Designing a minibinder against the galactitol-specific EIIB component

A serine sits at the end of a short, mostly hydrophobic helix, just where the chain turns into a loop. Around it lie methionines, isoleucines and several glutamates, and together they form our site on the PTS system galactitol-specific EIIB component.

Here is the target: MKRKIIVACGGAVATSTMAAEEIKELCQNHNIPVELIQCRVNEIETYMDGVHLICTTAKVDRSFGDIPLVHGMPFISGIGIEALQNKILTILQG

And here is our starting design, a minibinder of 74 residues: SVEEIFEREVSAIEGIVISDTGISEEEFKRIAEIAYKKFIEEIKKLGEKNYKLSIKNMRKTLRDLTREYVERNQ

Modelled complex:
């Protein structure tokens, strides 16, 4: 079953690109088929239909229905990457 | 230019790195200088045709060096 994941930044595209690359590698290493949608935080509602996970690299002050949201800053800072990866795997495989 | 690309990449992540790690702007700048030297050496070795791969590698290097610095000094 192919998972759809939004990876969204506030304006610094490098951050969502880094997060998307890390999520792609994580999913490949665990044999999870994935489709990644990179966008801005203000565009999430446009693409969220059928999405299994939203990962943001900027602050978000709202929710997106029942879709789980994770904060992807560890992919950029290096602090807490393993915990974030485990959380993502739990969401996608649970 | 290579320098402009590097500066843009550092600027894009600086806020997140400082917020998550608590290091100073000066500490991050020092780490970035090390990453820049590695980036320049890779470009010289591989040539500009592998530019996207070199940018990807630079981002990971900068993150990994920051993580190592934080672990060593905290």

Every structure and every change in binding we discuss is computed, and none is measured.

That serine is the target's Ser77. The binder's first helix lays Ile13, Ile16, Asp20 and Thr21 against it and the nearby surface. The third helix brings lysines and arginines toward the target's Met18, Glu21, Glu22, Glu25 and Glu82. Each step starts from the best design so far, which we call the parent, and replacements are always in the binder.

Step 1. We change arginine 63 to glutamine. This third-helix arginine forms a salt bridge with the target's Glu22, hydrogen-bonds to the Phe75 backbone, and rests against Ile76, Ser77, Gly78 and Ile81. The variant is predicted to bind far more weakly. It has no reliable placement on the target, probably because the shorter, neutral glutamine cannot supply the charge pairing.

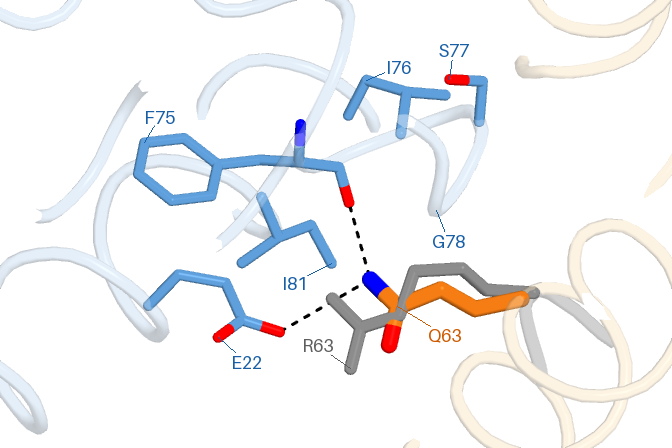
Arginine 63 to glutamine, with the old side chain gray, the new one orange, and target residues including Glu22 and Phe75 blue. Throughout, dashed lines are the polar contacts of just the one model drawn; the text goes by what most predictions agree on, which may be fewer bonds.

Step 2. Now we pair isoleucine 13 to tyrosine with arginine 67 to alanine. The isoleucine touches the target's Ile76, while the arginine pairs with Glu82 and hydrogen-bonds to the Gly78 backbone. Predicted affinity is much lower, and the arrangement of the complex becomes uncertain. Either the added bulk or the missing charge could be responsible.

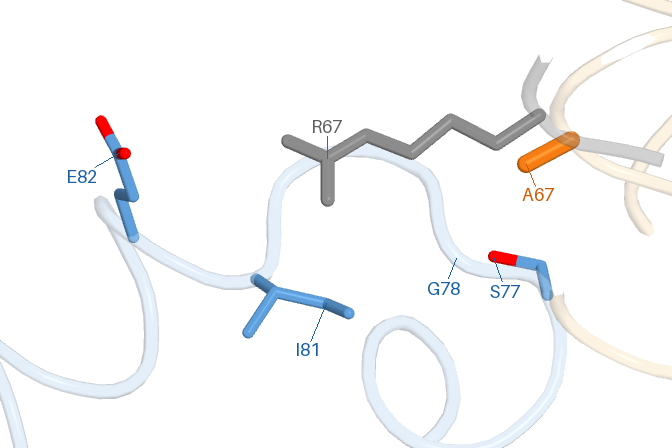
Arginine 67 to alanine, beside the target's Gly78 and Glu82.

Step 3. On the first helix we take aspartate 20 to isoleucine. The aspartate sits against the target's Ser77 and hydrogen-bonds to it. This design greatly underperforms in silico. No dependable binding geometry emerges, plausibly because a hydrocarbon side chain offers the serine no polar partner.

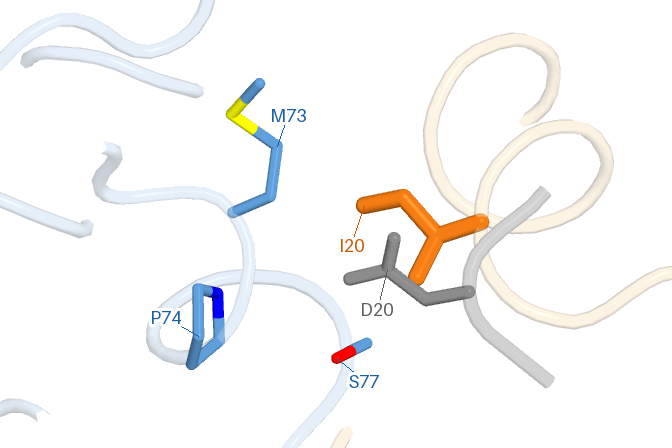
Aspartate 20 to isoleucine, near the target's Met73, Pro74 and Ser77.

Step 4. Next comes arginine 67 to asparagine, at the position that meets the target's Gly78 and Glu82. The replacement is expected to reduce affinity sharply. We have no trustworthy contacts to inspect, but asparagine is uncharged and probably too short to reach the glutamate.

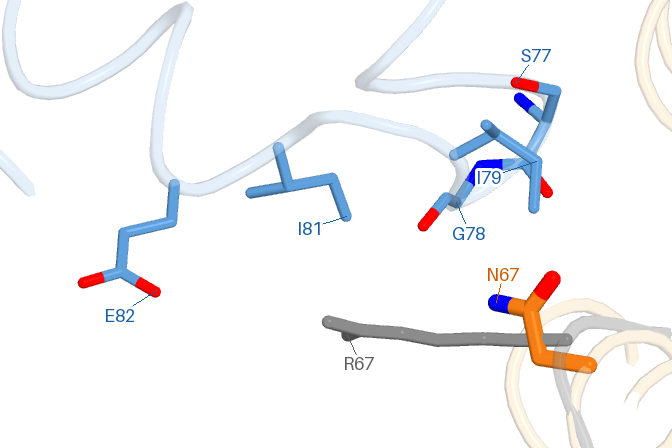
Arginine 67 to asparagine, with the target's Gly78, Ile79 and Glu82.

Step 5. We try arginine 63 to methionine, returning to the partner of the target's Glu22 and Phe75. Predicted affinity is far lower, and the binder cannot be placed with confidence. Methionine keeps much of arginine's greasy stem, so we can infer that the charged, hydrogen-bonding tip matters.

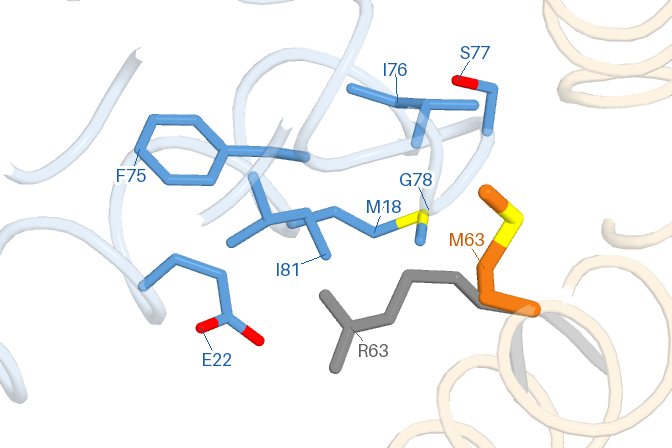
Arginine 63 to methionine, laid onto the earlier design's pose, near the target's Met18, Glu22 and Phe75.

Step 6. Consider aspartate 20 to histidine, where the old side chain engages the target's Ser77. The variant is predicted to bind more tightly and becomes the parent. Histidine keeps the hydrogen bond and also lies against the target's Met73, Pro74 and Ile79, so its ring seems to suit both the polar and the greasy parts of this patch. Elsewhere, binder Ile16 reaches target Thr57, and binder Arg67 gains a contact with target Ile79 as binder Thr21 loses it. Binder Arg63 lets go of target Phe75 and Ile81.

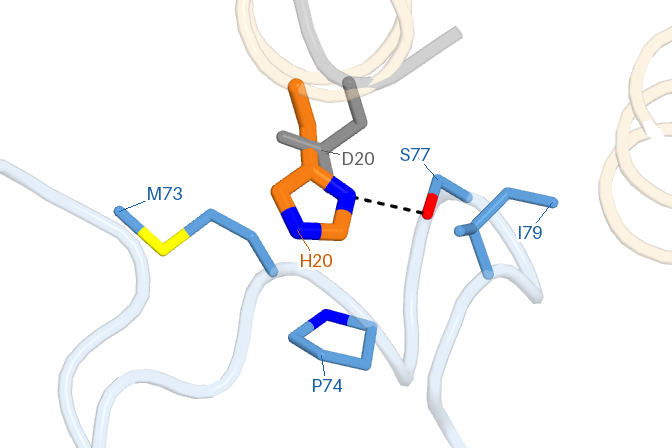
Aspartate 20 to histidine, among the target's Met73, Pro74, Ser77 and Ile79.

Step 7. One helical turn away, we change isoleucine 16 to arginine. The isoleucine nestles among the target's Thr15, Thr57, Met73 and Ile76. In silico, the variant underperforms by a wide margin. Arginine touches the target's Ala12, Thr15 and Met73 but leaves Thr57 and Ile76. A charge is probably unwelcome here, and a new salt bridge from binder Arg59 to target Glu21 does not compensate.

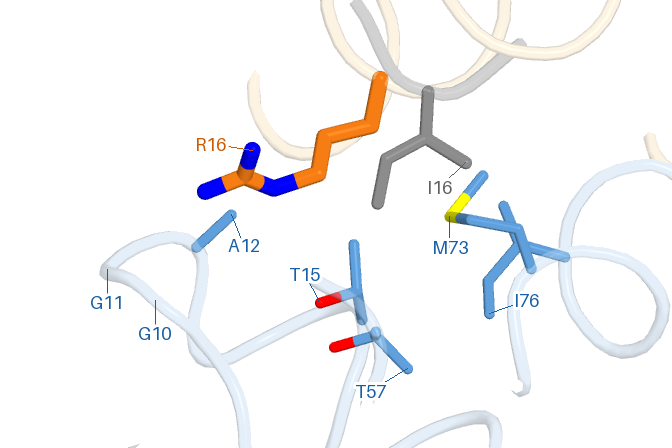
Isoleucine 16 to arginine, with the target's Ala12, Thr15, Thr57, Met73 and Ile76.

Step 8. We take the binder's alanine 12 to threonine. This first-helix alanine only grazes the target's Ala12, Ala14 and Thr15. Predicted affinity is lower. Threonine makes firmer contact with the target's Ala12 and Ala14, but its branched side chain may crowd a place where the chains run close.

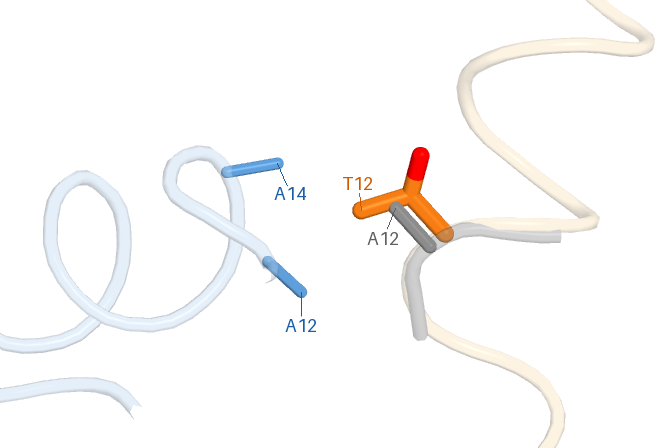
Binder alanine 12 to threonine, opposite the target's Ala12 and Ala14.

Step 9. Now it is histidine 20 to tyrosine, exchanging the ring that meets the target's Met73, Pro74, Ser77 and Ile79. This design is predicted to bind much more weakly. Tyrosine retains only Met73, and the hydrogen bond to the serine is gone. The larger ring probably puts its polar group out of position.

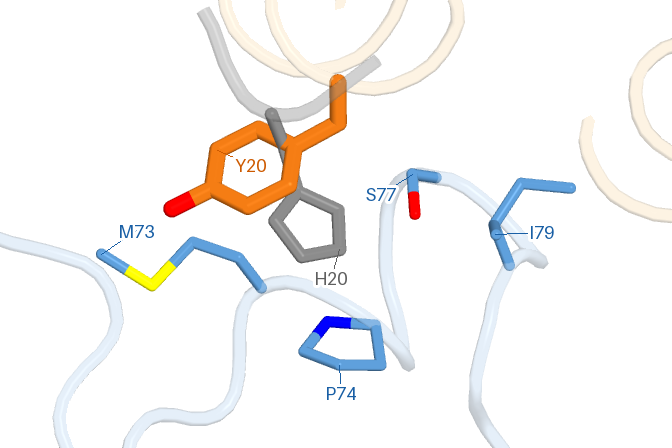
Histidine 20 to tyrosine, beside the target's Met73, Pro74, Ser77 and Ile79.

Step 10. We change the binder's alanine 12 to glycine, removing the methyl group from a residue that brushes the target's Ala12, Ala14 and Thr15. The replacement is expected to enhance affinity, and we carry it forward with His20. Glycine itself hardly touches the target, but binder Ile13 now meets target Met18, and binder Thr66 meets target Ser77. Binder Ile16 gives up target Thr15 and Thr57, and binder His20 keeps only its hydrogen bond at that serine. Taken with the threonine result, this suggests that less bulk lets the helix settle differently.

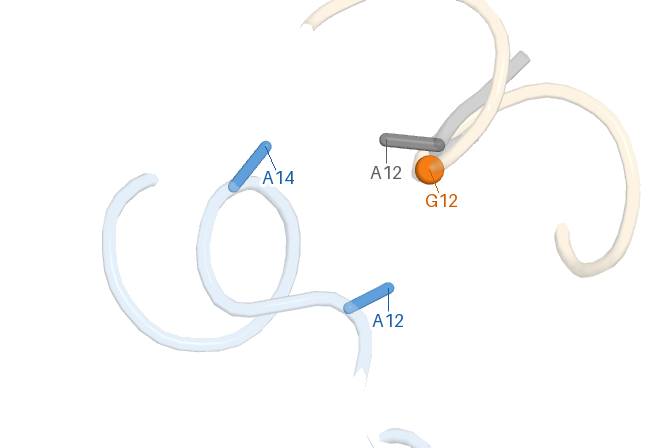
Binder alanine 12 to glycine, opposite the target's Ala12 and Ala14.

Step 11. Next is isoleucine 16 to leucine. In this parent the isoleucine contacts the target's Met73 and Ile76. Predicted affinity is essentially unchanged, so the parent stays. Leucine keeps those partners and adds the target's Thr15 and Thr57. The position apparently tolerates another aliphatic shape, though the extra contacts bring no clear benefit.

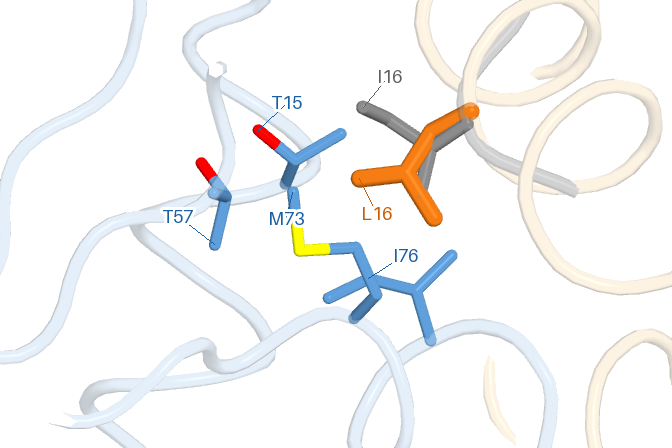
Isoleucine 16 to leucine, among the target's Thr15, Thr57, Met73 and Ile76.

Step 12. On the third helix we try arginine 59 to tryptophan. The arginine leans on the target's Met18. The variant heavily underperforms in silico. Tryptophan touches the target's Ala14 as well as Met18, but binder Ile13 and Thr66 lose their recently gained contacts, and binder Arg67 loses its salt bridge to target Glu82. The bulky ring may be levering the interface out of position.

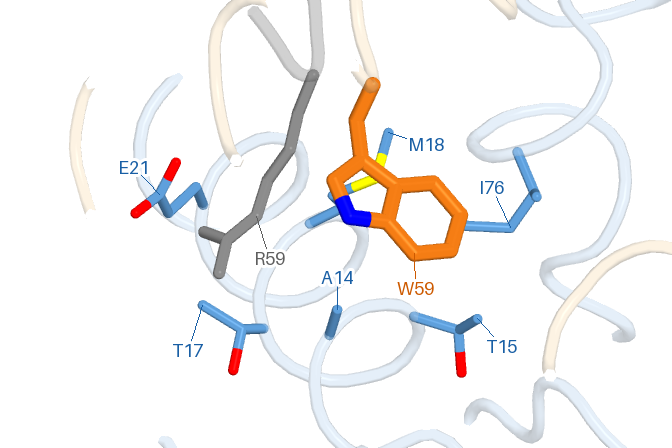
Arginine 59 to tryptophan, near the target's Ala14, Met18 and Glu21.

Step 13. We take histidine 20 to valine. The histidine covers the target's Met73, Pro74 and Ile79 and hydrogen-bonds to Ser77. Predicted affinity is far lower, with no convincing arrangement of the complex. Like isoleucine earlier, valine is branched and nonpolar, and it probably suffers from the same missing hydrogen bond.

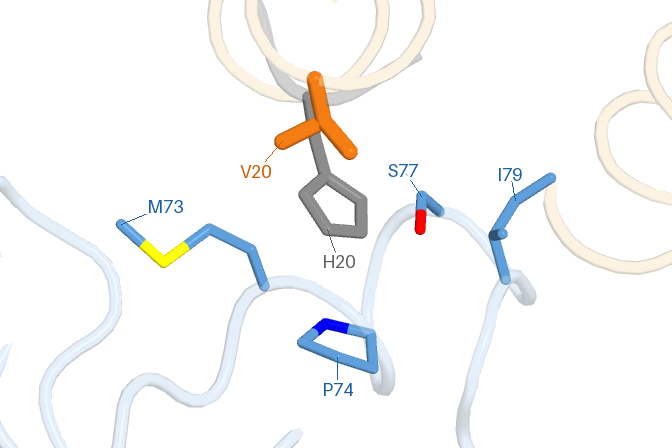
Histidine 20 to valine, with the target's Met73, Pro74, Ser77 and Ile79.

Step 14. Here we combine isoleucine 16 to threonine with valine 17 to leucine. The isoleucine rests on the target's Met73 and Ile76, while the valine just skims Ile76 and Ser77. The pair is predicted to bind more weakly. Threonine keeps the same partners, and leucine settles on target Ile76, which binder Ile13 now leaves. Added polarity or added bulk could be the cost, and we cannot separate them.

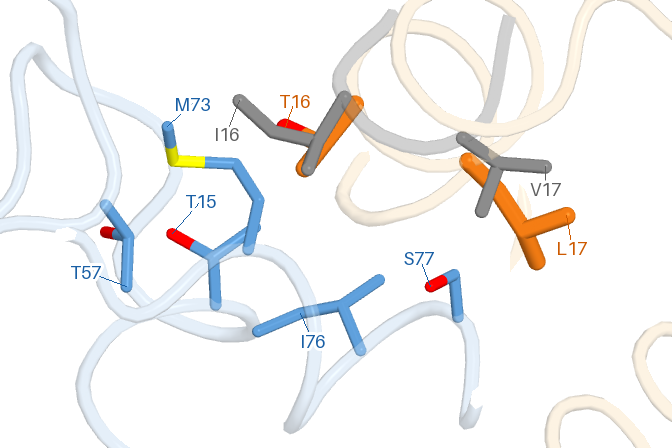
Isoleucine 16 to threonine and valine 17 to leucine, facing the target's Met73, Ile76 and Ser77.

Step 15. We change arginine 67 to leucine. The arginine runs along the target's Gly78 and Ile79 and pairs with Glu82. This is expected to reduce affinity greatly. Leucine makes only glancing contact with the target's Ser77, Gly78 and Ile79. As with asparagine, lost reach and charge are the likely cause.

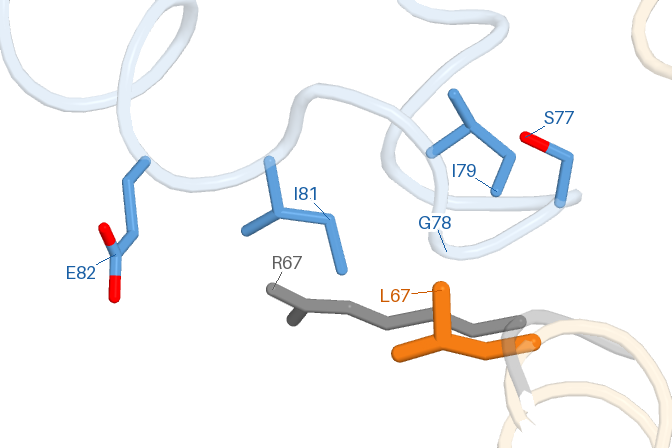
Arginine 67 to leucine, beside the target's Gly78, Ile79 and Glu82.

Step 16. Now we take histidine 20 to aspartate, putting the starting residue where the ring meets the target's Met73, Pro74, Ser77 and Ile79. The design is predicted to bind far more weakly. Aspartate hydrogen-bonds to Ser77 but reaches none of the hydrophobic neighbors, which suggests that histidine's advantage lies in covering them.

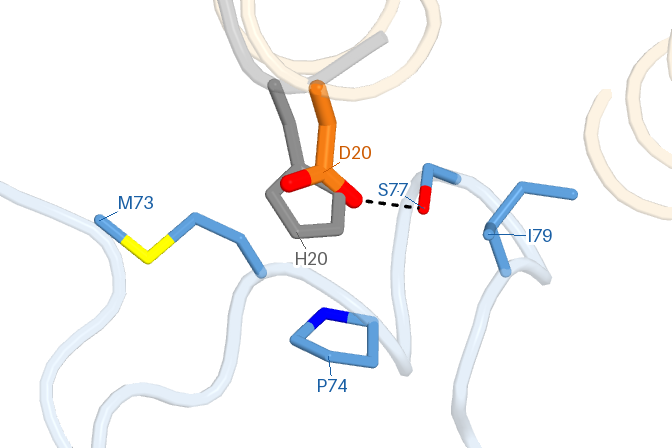
Histidine 20 to aspartate, near the target's Met73, Pro74, Ser77 and Ile79.

Step 17. We combine histidine 20 to aspartate with serine 54 to proline. The histidine occupies the patch around target Ser77, while the binder's serine, in the third helix, has no lasting target contact. Predicted affinity is much lower. Aspartate again engages only Ser77, and proline stays off the interface. Proline may strain the helix, but the aspartate alone already produces a large drop.

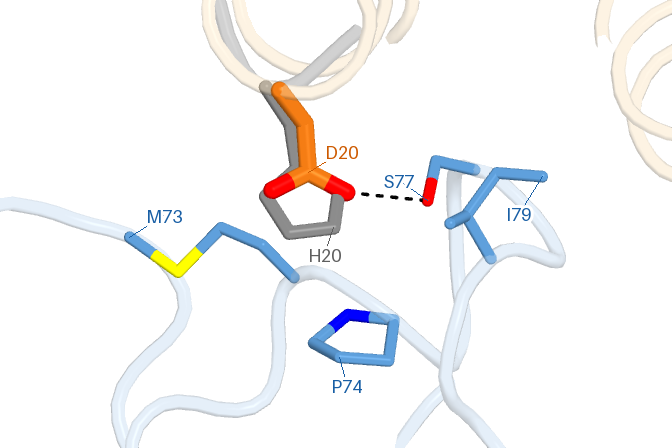
Histidine 20 to aspartate, shown with the target's Met73, Pro74, Ser77 and Ile79.

Step 18. We pair isoleucine 16 to valine with lysine 60 to arginine. The isoleucine touches the target's Met73 and Ile76, and the third-helix lysine forms a salt bridge with Glu25. The variant outperforms the parent in silico, and both replacements are carried forward. Valine keeps the old partners and adds target Thr15, arginine bridges target Glu22 and Glu25, and binder Val17 comes to rest on target Ile76. Wider charge pairing and a snugger fit are both plausible, but neither replacement is tested alone.

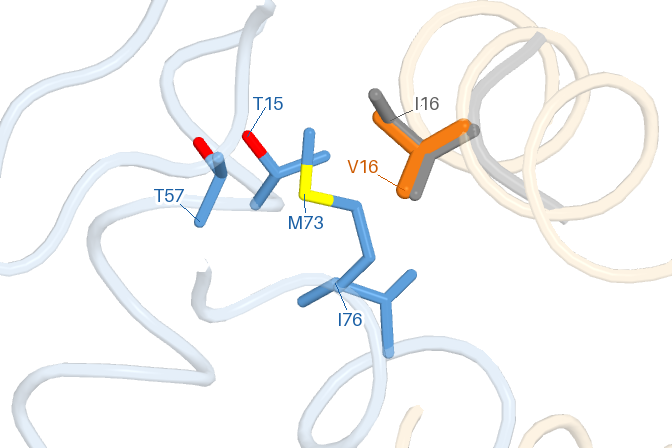
Isoleucine 16 to valine, among the target's Thr15, Thr57, Met73 and Ile76.

Step 19. We combine glutamate 9 to leucine with isoleucine 13 to asparagine, both on the first helix. The glutamate grazes the target's Ala14, and the isoleucine now lies against Ala14 and Met18. Together they are expected to reduce affinity sharply. Leucine finds no steady partner, and asparagine shifts to target Ile76, which binder Val17 releases. Losing hydrophobic cover on target Met18 is a reasonable explanation, although either replacement could contribute.

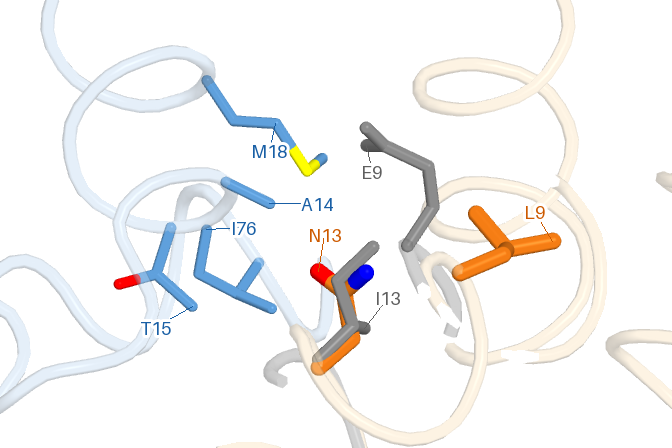
Glutamate 9 to leucine and isoleucine 13 to asparagine, near the target's Ala14, Thr15, Met18 and Ile76.

Our best design is therefore the one from step 18, and it is predicted to bind far more tightly than the start, with a confidently modelled interface. It carries alanine 12 to glycine, isoleucine 16 to valine, aspartate 20 to histidine and lysine 60 to arginine.

Here is its sequence: SVEEIFEREVSGIEGVVISHTGISEEEFKRIAEIAYKKFIEEIKKLGEKNYKLSIKNMRRTLRDLTREYVERNQ

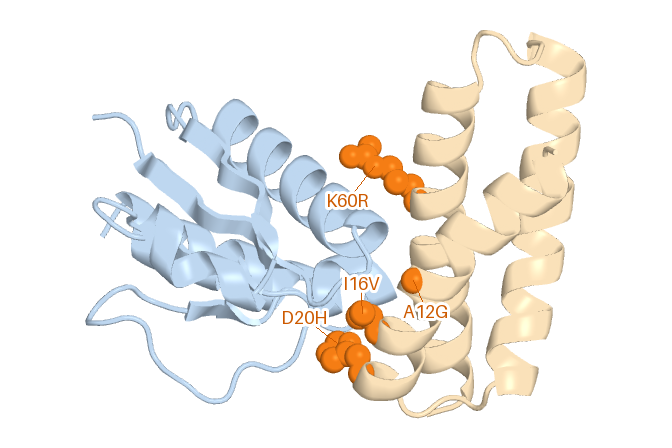
The final complex, with the target pale blue, the binder pale orange, and side chains that differ from the start as orange spheres.

So what does this target want from a binder? On the third helix, the predictions favor long, positive side chains facing its glutamates. Binder Arg63 pairs with target Glu22 and binder Arg67 with target Glu82, and every neutral replacement tried at either position is strongly disfavored. Binder Arg60 spans target Glu22 and Glu25, although its support comes only in company with Val16.

On the first helix, the predictions favor histidine at position 20, which hydrogen-bonds to the target's Ser77 while covering Met73, Pro74 and Ile79. They favor glycine at position 12 and an aliphatic side chain at 16, against the target's Met73 and Ile76. Isoleucine at 13 looks worth keeping, though it is only ever changed alongside another residue. And they advise against extra bulk at 12, arginine at 16, tryptophan in place of the arginine at 59, and any side chain at 20 that offers only the hydrogen bond or only the hydrophobic contact.